# Designing an antibody against Bifidobacterium serine-pyruvate aminotransferase

The binder covers a surface of helices, strands and loops on serine-pyruvate aminotransferase from Bifidobacterium, where arginines and acidic side chains lie among prolines and alanines. The target sequence, possibly just one domain of the protein, is: MAVIRETDIIAGMDAYDTWCDAARKLIGTEPPTRIAPTLPRPTMALAVRYSLHMLETKAPGPGVEVRVAPWGAVKILDGPASDPHNLTPPDVIELDPDVWLRVASGVTTWSEEREAGHISAVGERDDLSAILPLG

The binder is an antibody Fv, starting from: VH: EVKLLESGPGLVQPSQTLSLTCTVSGFSLTKYVVSWVRQPPGKGLEWIAAIDQGGKKYYNSALKSRLSINRDTSKSQVFLKMNSLQTEDTAIYFCTREGYIGAFDYWGPGTMVTVSS VL: DIQMTQSPPSLSASLGDKVTITCQASQDVYIDLAWYQQKPGKAPRQLIRYIDELDLGTPSRFSGSGSGRDFSFSISNVASEDIASYYCLQSFYNYTFGAGTKLEIK

Modelled complex:
């Protein structure tokens, strides 16, 4: 299932740009891993969904689920999907919305957020630094 | 196993302050949004307040002046306070978790609060 | 504030009927529309998320549809265990439930 409808992609891109502009105005005023611009919920939802769409497009595959609660999740990278019959847990990465948006936009790096304790990952494929930032 | 459990005073008098606690297990409050939802007897569901992973707070605009939501992440507890209680505040109060793909996926059993003089 | 207008407030159906409940939002709520079932004395249970996606364990006789502001929920082949109240929820502009629909079997 698509994380963002095709008819919402332009609105998603605009919301993502809005988040990026707001976040970049905060650079130098607080630690980078704490940047979290105050924006309306609809803007956050669309920004997260659009950027997850960018991730899914860049690195398609069923191997790793990236979750950004409450706005969505995508599967990315090669590999087997999780198999509940064998009780094999999926490779899962969980990020807060602003954490995800920071690494997607390049406001922070993956390693900065991991060192800050902001990334929850289960599985071997727990490092997305090679495919970030997205733009 | 994800669980949420509400606790509260049961019976309160008008003008008093309601204090409710939601104790969660099976997930971290730093990873999921928790909401309070109430239901007056025989009536529909009404969302009241939420607290997100980073601690941002959201309130139903009609009730906002009387509400405070807080949490203690180390004790896995979410707290709701409601000032200036009225008889219309009589309801079952549920806490619920918002899943990573939206909407409320796990609910507590609810706790009944009766506001009566 | 978003208004959610749910219709009808109550339904009476025979076993095996198809029933349909509607919700109308006062503004576009994108995909953030869910449907809940609540049996008497119980907490609500999510049946459908994202307009039409059945949650795990939701029987296939339940369905959702719609877009933008106008949404429908249907139960085909109504069974006695479907006696409940049903609620829509929008979650794009904070959270607003519809007023609910009580389903009874006659």
């Amino acid at each position: 299932m698509a994380v963002i409808r095709e008819t919402d992609i332009i609105a998603g891109m605009d919301a993502y740009d809005t988040w990026c502009d707001a976040a970049r105005k905060l650079i130098g005023t607080e630690p980078p891993t704490r940047i979290a611009p105050t924006l309306p919920r609809p803007t956050m939802a669309l920004a997260v969904r659009y950027s997850l769409h960018m991730l899914e497009t860049k690195a398609p595959g069923p191997g790793v689920e990236v979750r950004v609660a409450p706005w969505g999740a995508v599967k990315i990278l090669d590999g087997p999907a999780s198999d509940p019959h064998n009780l094999t847990p999926p490779d899962v990465i969980e990020l807060d919305p602003d954490v995800w948006l920071r690494v997607a936009s390049g406001v922070t790096t993956w390693s900065e957020e991991r060192e800050a304790g902001h990334i929850s990952a289960v599985g071997e494929r727990d490092d997305l630094s090679a495919i970030l930032p997205l733009g | 196993e994800v669980k949420l459990l509400e606790s509260g005073p049961g019976l309160v008098q008008p003008s008093q302050t309601l204090s409710l606690t939601c104790t969660v297990s099976g997930f971290s409050l730093t990873k999921y949004v928790v909401s309070w939802v109430r239901q007056p007897p025989g009536k529909g569901l009404e969302w009241i307040a939420a607290i997100d992973q980073g601690g941002k707070k959201y309130y139903n605009s009609a009730l906002k002046s009387r509400l405070s939501i807080n949490r203690d992440t180390s004790k896995s507890q979410v707290f709701l306070k409601m000032n200036s209680l009225q008889t219309e505040d009589t309801a079952i109060y549920f806490c619920t978790r918002e899943g990573y793909i939206g909407a409320f996926d796990y609910w507590g059993p609810g706790t009944m609060v009766t506001v009566s003089s | 504030d978003i208004q959610m207008t749910q219709s009808p407030p109550s339904l009476s159906a025979s076993l095996g009927d198809k029933v349909t409940i509607t919700c109308q939002a006062s503004q576009d709520v994108y995909i953030d529309l869910a449907w809940y079932q609540q049996k008497p004395g119980k907490a609500p249970r999510q049946l459908i998320r994202y307009i039409d996606e059945l949650d795990l364990g939701t029987p296939s006789r339940f369905s959702g549809s719609g877009s933008g502001r106008d949404f429908s929920f249907s139960i085909s082949n109504v069974a006695s265990e479907d006696i409940a109240s049903y609620y829509c929820l929008q979650s794009f502009y904070n959270y607003t439930f519809g007023a609910g629909t009580k389903l009874e079997i006659k």

All structures and binding effects here are predicted by computer, not measured in a laboratory. Numbering runs sequentially along each chain.

At the start, the heavy chain covers target R67 to A73 and reaches E94 and D96. The light chain meets the target's N-terminal region and the stretch from R41 to R49.

## Step 1: heavy-chain K31R; light-chain I31F, F92D

Problem: How do heavy-chain K31R and light-chain I31F and F92D affect the starting design?

Solution: The variant comes out far behind in the prediction, with no reliable placement on the target. Light-chain I31 had rested against target R5 and R49, and F92 against target P42, A45 and L46, while heavy-chain K31 only grazed the surface. Added bulk or a charge beside nonpolar residues could be responsible, but neither is tested alone.

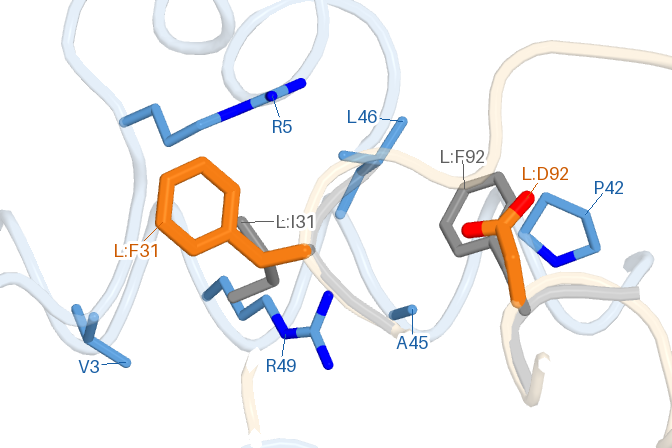
Light-chain I31F and F92D, overlaid on the earlier pose near target R5, P42, L46 and R49, with old side chains gray, new ones orange and target residues blue. Throughout, dashed lines are the polar contacts of just the one model drawn; the text follows the consensus of the predictions, so the two can differ.

## Step 2: light-chain I31M, L56E, F92S

Problem: What follows from light-chain I31M, L56E and F92S?

Solution: This combination comes out ahead in the prediction and becomes the best design so far. Light-chain M31 keeps the contacts with target R5 and R49 and adds V3, perhaps because flexible methionine fits along arginine's carbon chain. Light-chain I51 also meets target R5. S92 gives up most of phenylalanine's packing, and position 56 makes no lasting contact before or after. No single change can take the credit.

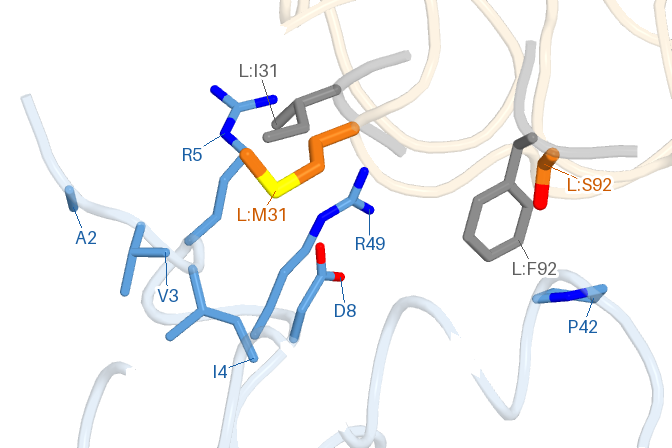
Light-chain I31M and F92S near target V3, R5, P42 and R49.

## Step 3: heavy-chain D52Y, G54N, Y58T

Problem: How does the design fare with heavy-chain D52Y, G54N and Y58T?

Solution: In the prediction it comes out ahead, and these changes are kept too. None of the replaced residues was by now in steady contact. Heavy-chain Y52 reaches target R41 with a hydrogen bond, N54 brushes target D96, and T58 stays clear. The new bond plausibly helps, although it is not isolated, and heavy-chain I101 loses its packing on target A73.

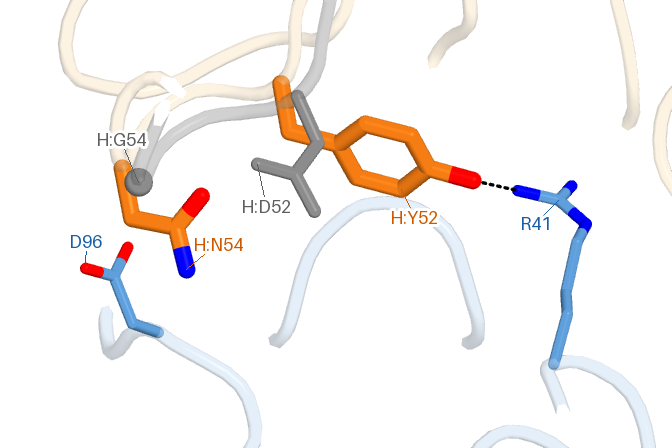
Heavy-chain D52Y and G54N beside target R41 and D96.

## Step 4: heavy-chain V33D

Problem: What does heavy-chain V33D do?

Solution: It comes out far behind in the prediction. Valine had packed against target P70; aspartate instead forms a salt bridge with target R41. Other contacts appear, but hydrogen bonds are lost from heavy-chain Y52 and light-chain S91 to target R41, and from heavy-chain Q53 to the target's A69 backbone. The salt bridge apparently cannot repay the lost nonpolar fit and disturbed bonding.

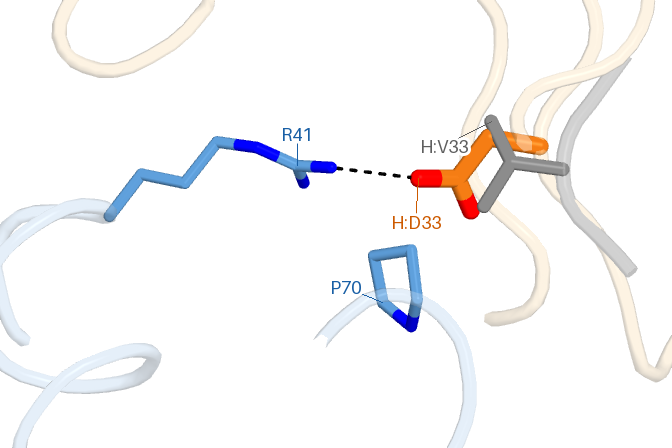
Heavy-chain V33D with target R41 and P70.

## Step 5: heavy-chain V33L; light-chain Y30F, M31D

Problem: What happens with heavy-chain V33L plus light-chain Y30F and M31D?

Solution: The prediction puts the variant far behind, and its pose is uncertain. Leucine adds bulk where valine met target P70, phenylalanine removes a hydroxyl from a ring lying on target D8, P42 and L46, and aspartate replaces methionine's packing on target R5 and R49 with a short, charged group. Their separate costs are unknown.

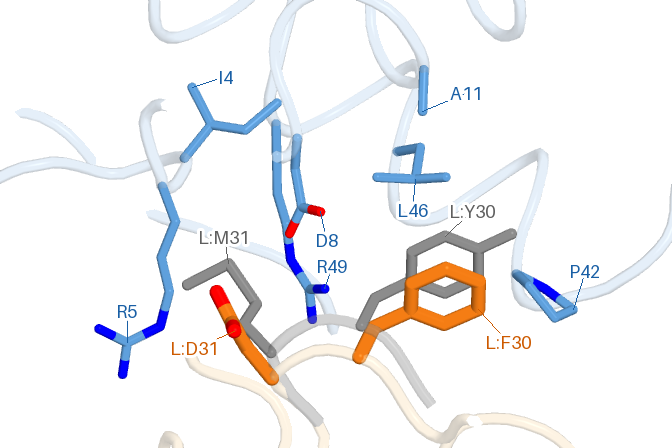
Light-chain M31D and Y30F near target R5, D8, L46 and R49.

## Step 6: heavy-chain Y32N, I101W; light-chain S92Q

Problem: Where do heavy-chain Y32N and I101W and light-chain S92Q leave the design?

Solution: They leave it far behind in the prediction. Heavy-chain W101 settles against target M1 and A73, and light-chain Q92 against target P42, where their predecessors made only glancing contact. However, heavy-chain N32 loses tyrosine's packing on target A69 and hydrogen bond to E94, a loss that may outweigh the additions.

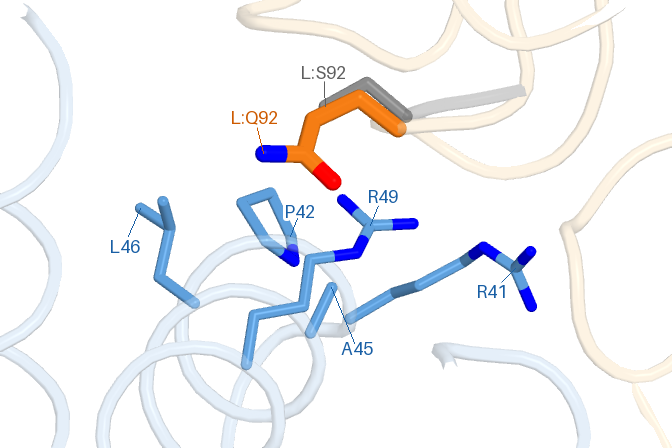
Light-chain S92Q near target R41, P42 and L46.

## Step 7: light-chain Y30S

Problem: What is the effect of light-chain Y30S?

Solution: Serine comes out ahead in the prediction, giving a new best design so far. The tyrosine had lain against target D8, P42 and L46; serine hydrogen-bonds to target R5 and D8. A small hydroxyl group, able to donate and accept, seems to suit this oppositely charged pair. Across the interface, heavy-chain K31 gains packing on target E94 and L95, and Y32 on E94, while light-chain I51 leaves target R5.

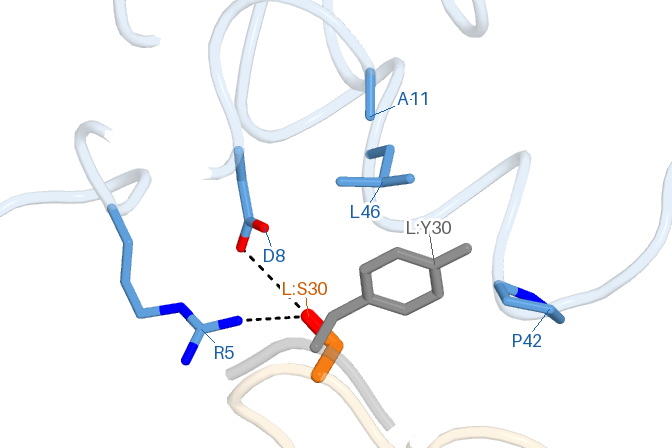
Light-chain Y30S with target R5, D8, P42 and L46.

## Step 8: heavy-chain N54D; light-chain Y93M, Y95R

Problem: How do heavy-chain N54D and light-chain Y93M and Y95R compare with the best design so far?

Solution: They come out far behind in the prediction, without a dependable pose. Heavy-chain N54 had come to hydrogen-bond with target D98. Light-chain Y93 packed on target P42, and Y95 both packed against and hydrogen-bonded to R41. D54 and R95 would each face a like charge, so repulsion is a plausible cause.

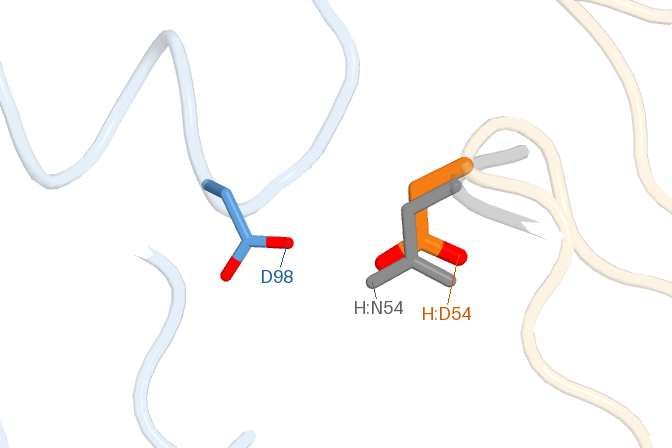
Heavy-chain N54D, superimposed on the earlier pose beside target D98.

## Step 9: heavy-chain Y32F, Y52Q, G99Q

Problem: What results from heavy-chain Y32F, Y52Q and G99Q?

Solution: Together they fall far behind in the prediction, and no trustworthy pose emerges. F32 lacks the hydroxyl for bonding to target E94. Q52 replaces a tyrosine that bonded to target R41 and packed on W71, and Q99 adds bulk close to target A69 and P70. Any of these could contribute.

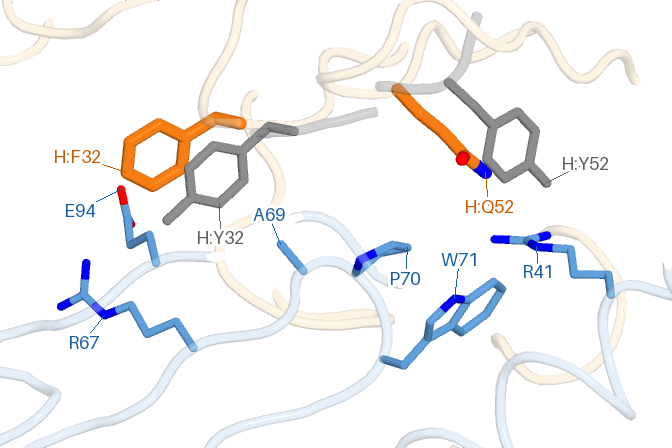
Heavy-chain Y32F and Y52Q near target R41, A69, W71 and E94.

## Step 10: light-chain S30D, R49M, N94K

Problem: What do light-chain S30D, R49M and N94K bring?

Solution: The variant lands far behind in the prediction. Light-chain D30 trades serine's hydrogen bonds for a negative charge close to target D8, the likeliest difficulty. Framework position 49 has no steady contact either way, and K94 loses asparagine's faint touch on target R41. Heavy-chain contacts with target W71 and D98 also disappear.

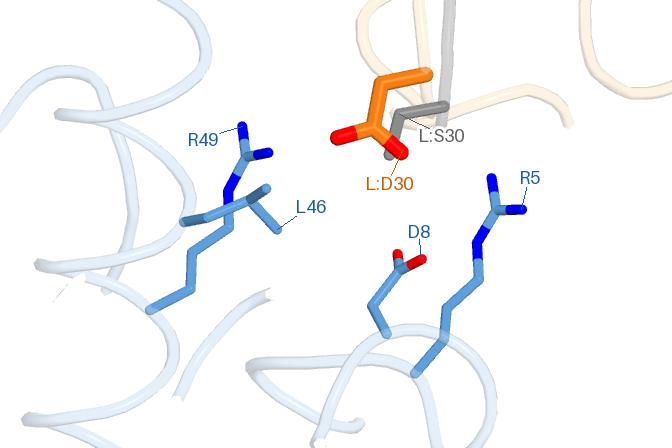
Light-chain S30D near target R5 and D8.

## Step 11: heavy-chain Y32N; light-chain S30A, N94R

Problem: How does heavy-chain Y32N fare alongside light-chain S30A and N94R?

Solution: This set comes out far behind in the prediction and cannot be placed with confidence. It removes the tyrosine that bonded to target E94 and the hydroxyl serving target R5 and D8, and introduces a positive charge near target R41. The harm may be cumulative.

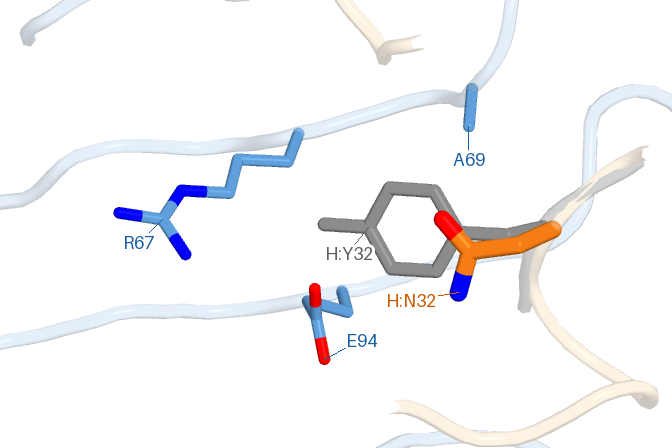
Heavy-chain Y32N near target R67, A69 and E94.

## Step 12: heavy-chain G102Y

Problem: What does heavy-chain G102Y do in CDR-H3?

Solution: Tyrosine comes out behind in the prediction. Glycine had just grazed target P70, and the new ring finds no lasting partner. The contacts do little to explain the result; the loop may need glycine's flexibility.

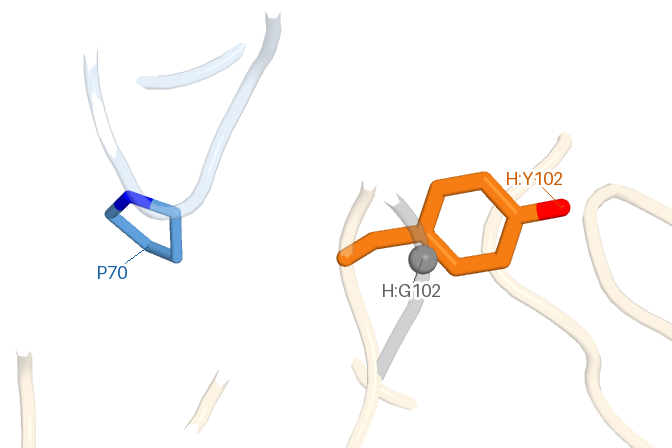
Heavy-chain G102Y with target P70.

## Step 13: heavy-chain Y32W; light-chain M31I, D32N

Problem: What comes of heavy-chain Y32W with light-chain M31I and D32N?

Solution: The prediction places them far behind, with the pose unresolved. Tryptophan alters the ring fitted against target A69 and E94, isoleucine restores the starting residue beside target R5 and R49, and asparagine removes the charge behind the salt bridge to R49. That bridge may matter, but it is not tested separately.

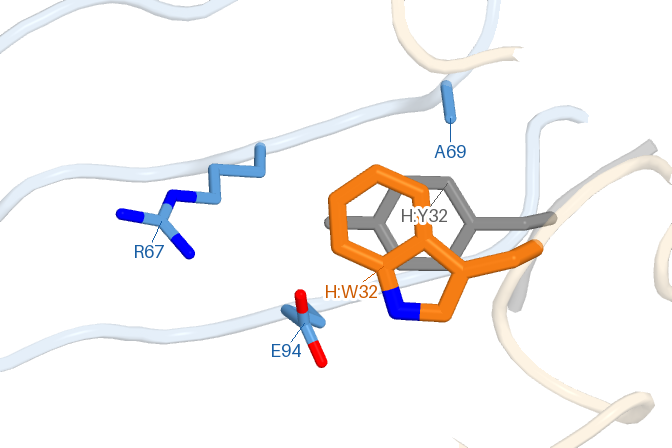
Heavy-chain Y32W, overlaid on the earlier pose near target R67, A69 and E94.

## Step 14: heavy-chain Y32G

Problem: What happens with heavy-chain Y32G alone?

Solution: Glycine comes out behind in the prediction. The packing on target A69 and E94 and the hydrogen bond to E94 vanish. Heavy-chain K31 also leaves target E94 and L95, and Q53 leaves target D96, suggesting that the tyrosine supports its neighbors as well.

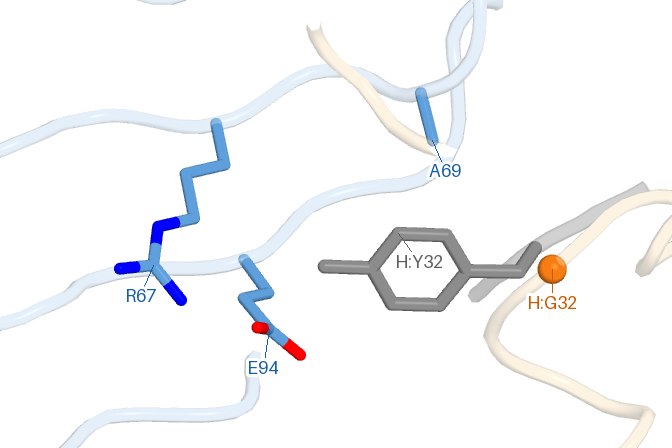
Heavy-chain Y32G beside target R67, A69 and E94.

## Step 15: heavy-chain Y100Q, G102D; light-chain M31D

Problem: How does the design respond to heavy-chain Y100Q and G102D with light-chain M31D?

Solution: It ends up far behind in the prediction, lacking a credible pose. Heavy-chain Y100 had hydrogen-bonded to target R67, packed on R67, A69 and A73, and paired backbones with G72. Glutamine cannot offer that broad ring, though the aspartates near target P70 and R5 may share the blame.

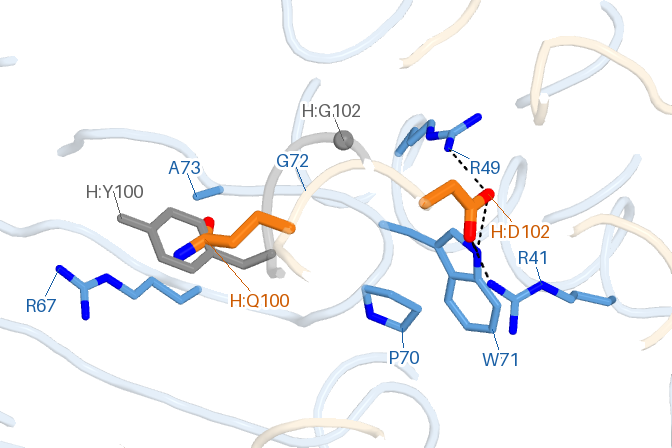
Heavy-chain Y100Q and G102D near target R67, P70, G72 and A73.

## Step 16: heavy-chain Q53E

Problem: What is the effect of heavy-chain Q53E?

Solution: Glutamate comes out far behind in the prediction. Glutamine had hydrogen-bonded to the target's A69 backbone while resting on D96. Glutamate packs on target D96 and P97, but loses that bond and sets like charges together. The bond from heavy-chain N54 to target D98 goes too. This acidic patch seems to prefer a neutral amide.

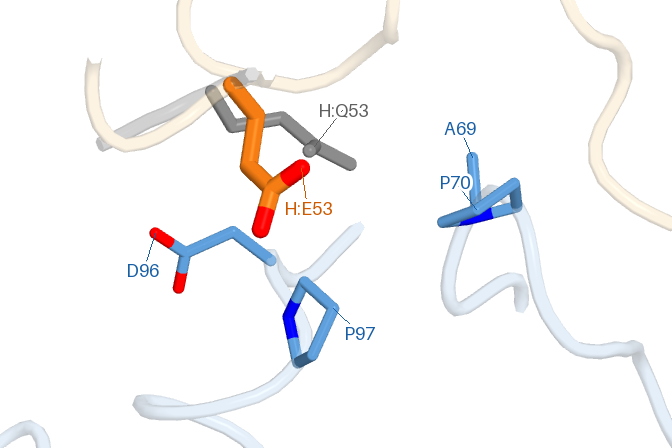
Heavy-chain Q53E with target A69, D96 and P97.

## Step 17: light-chain S91E

Problem: What follows from light-chain S91E?

Solution: In the prediction, the change comes out far behind. The backbone hydrogen bond to target R41 survives, no salt bridge forms, and heavy-chain Y52 loses its packing on target W71. These contacts hardly account for so large a drop; a longer, charged side chain may fit poorly here.

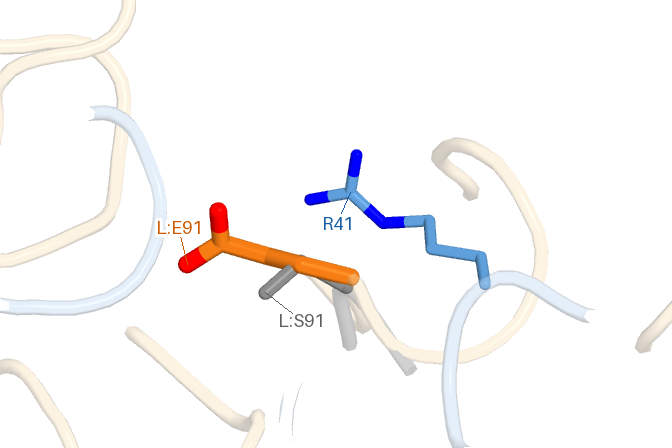
Light-chain S91E beside target R41.

## The final design

The best design overall comes from step 7, and it comes out far ahead of the start in the prediction, with a confidently modelled interface. It carries heavy-chain D52Y, G54N and Y58T and light-chain Y30S, I31M, L56E and F92S.

Its sequence is: VH: EVKLLESGPGLVQPSQTLSLTCTVSGFSLTKYVVSWVRQPPGKGLEWIAAIYQNGKKTYNSALKSRLSINRDTSKSQVFLKMNSLQTEDTAIYFCTREGYIGAFDYWGPGTMVTVSS VL: DIQMTQSPPSLSASLGDKVTITCQASQDVSMDLAWYQQKPGKAPRQLIRYIDELDEGTPSRFSGSGSGRDFSFSISNVASEDIASYYCLQSSYNYTFGAGTKLEIK

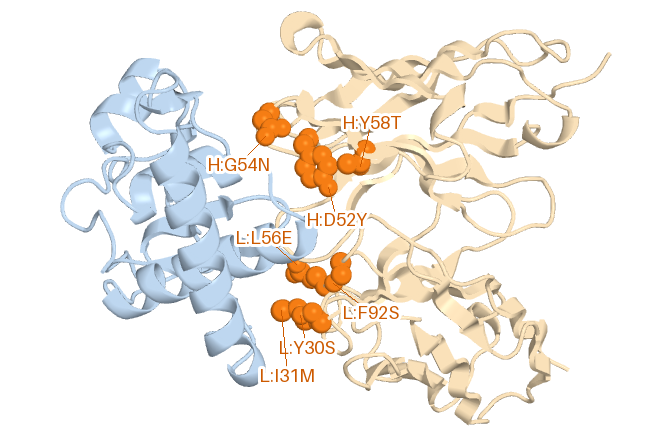
The final complex, with the target pale blue, the binder pale orange and side chains that differ from the start as orange spheres.

## What this target wants from a binder

On the heavy chain, the predictions favor a compact nonpolar V33 against target P70, Y32 reaching target E94, a neutral Q53 beside target D96, and glycine at 102. On the light chain, they favor a small hydroxyl at 30 for target R5 and D8, and serine over glutamate at 91.

Other contacts in the favored design have support only from grouped changes or the modelled structure. Heavy-chain Y100 lies against target R67, and N54 bonds to target D98. Light-chain M31 packs on target R5 and R49, D32 pairs with R49, and Y93 covers target P42. Target R41 is held by heavy-chain Y52 and E98, light-chain Y95 and the backbone of light-chain S91.

The predictions argue against acids next to target D96 and probably D8, against stripping the contact tyrosines, and against adding a negative charge simply because target R41 is near.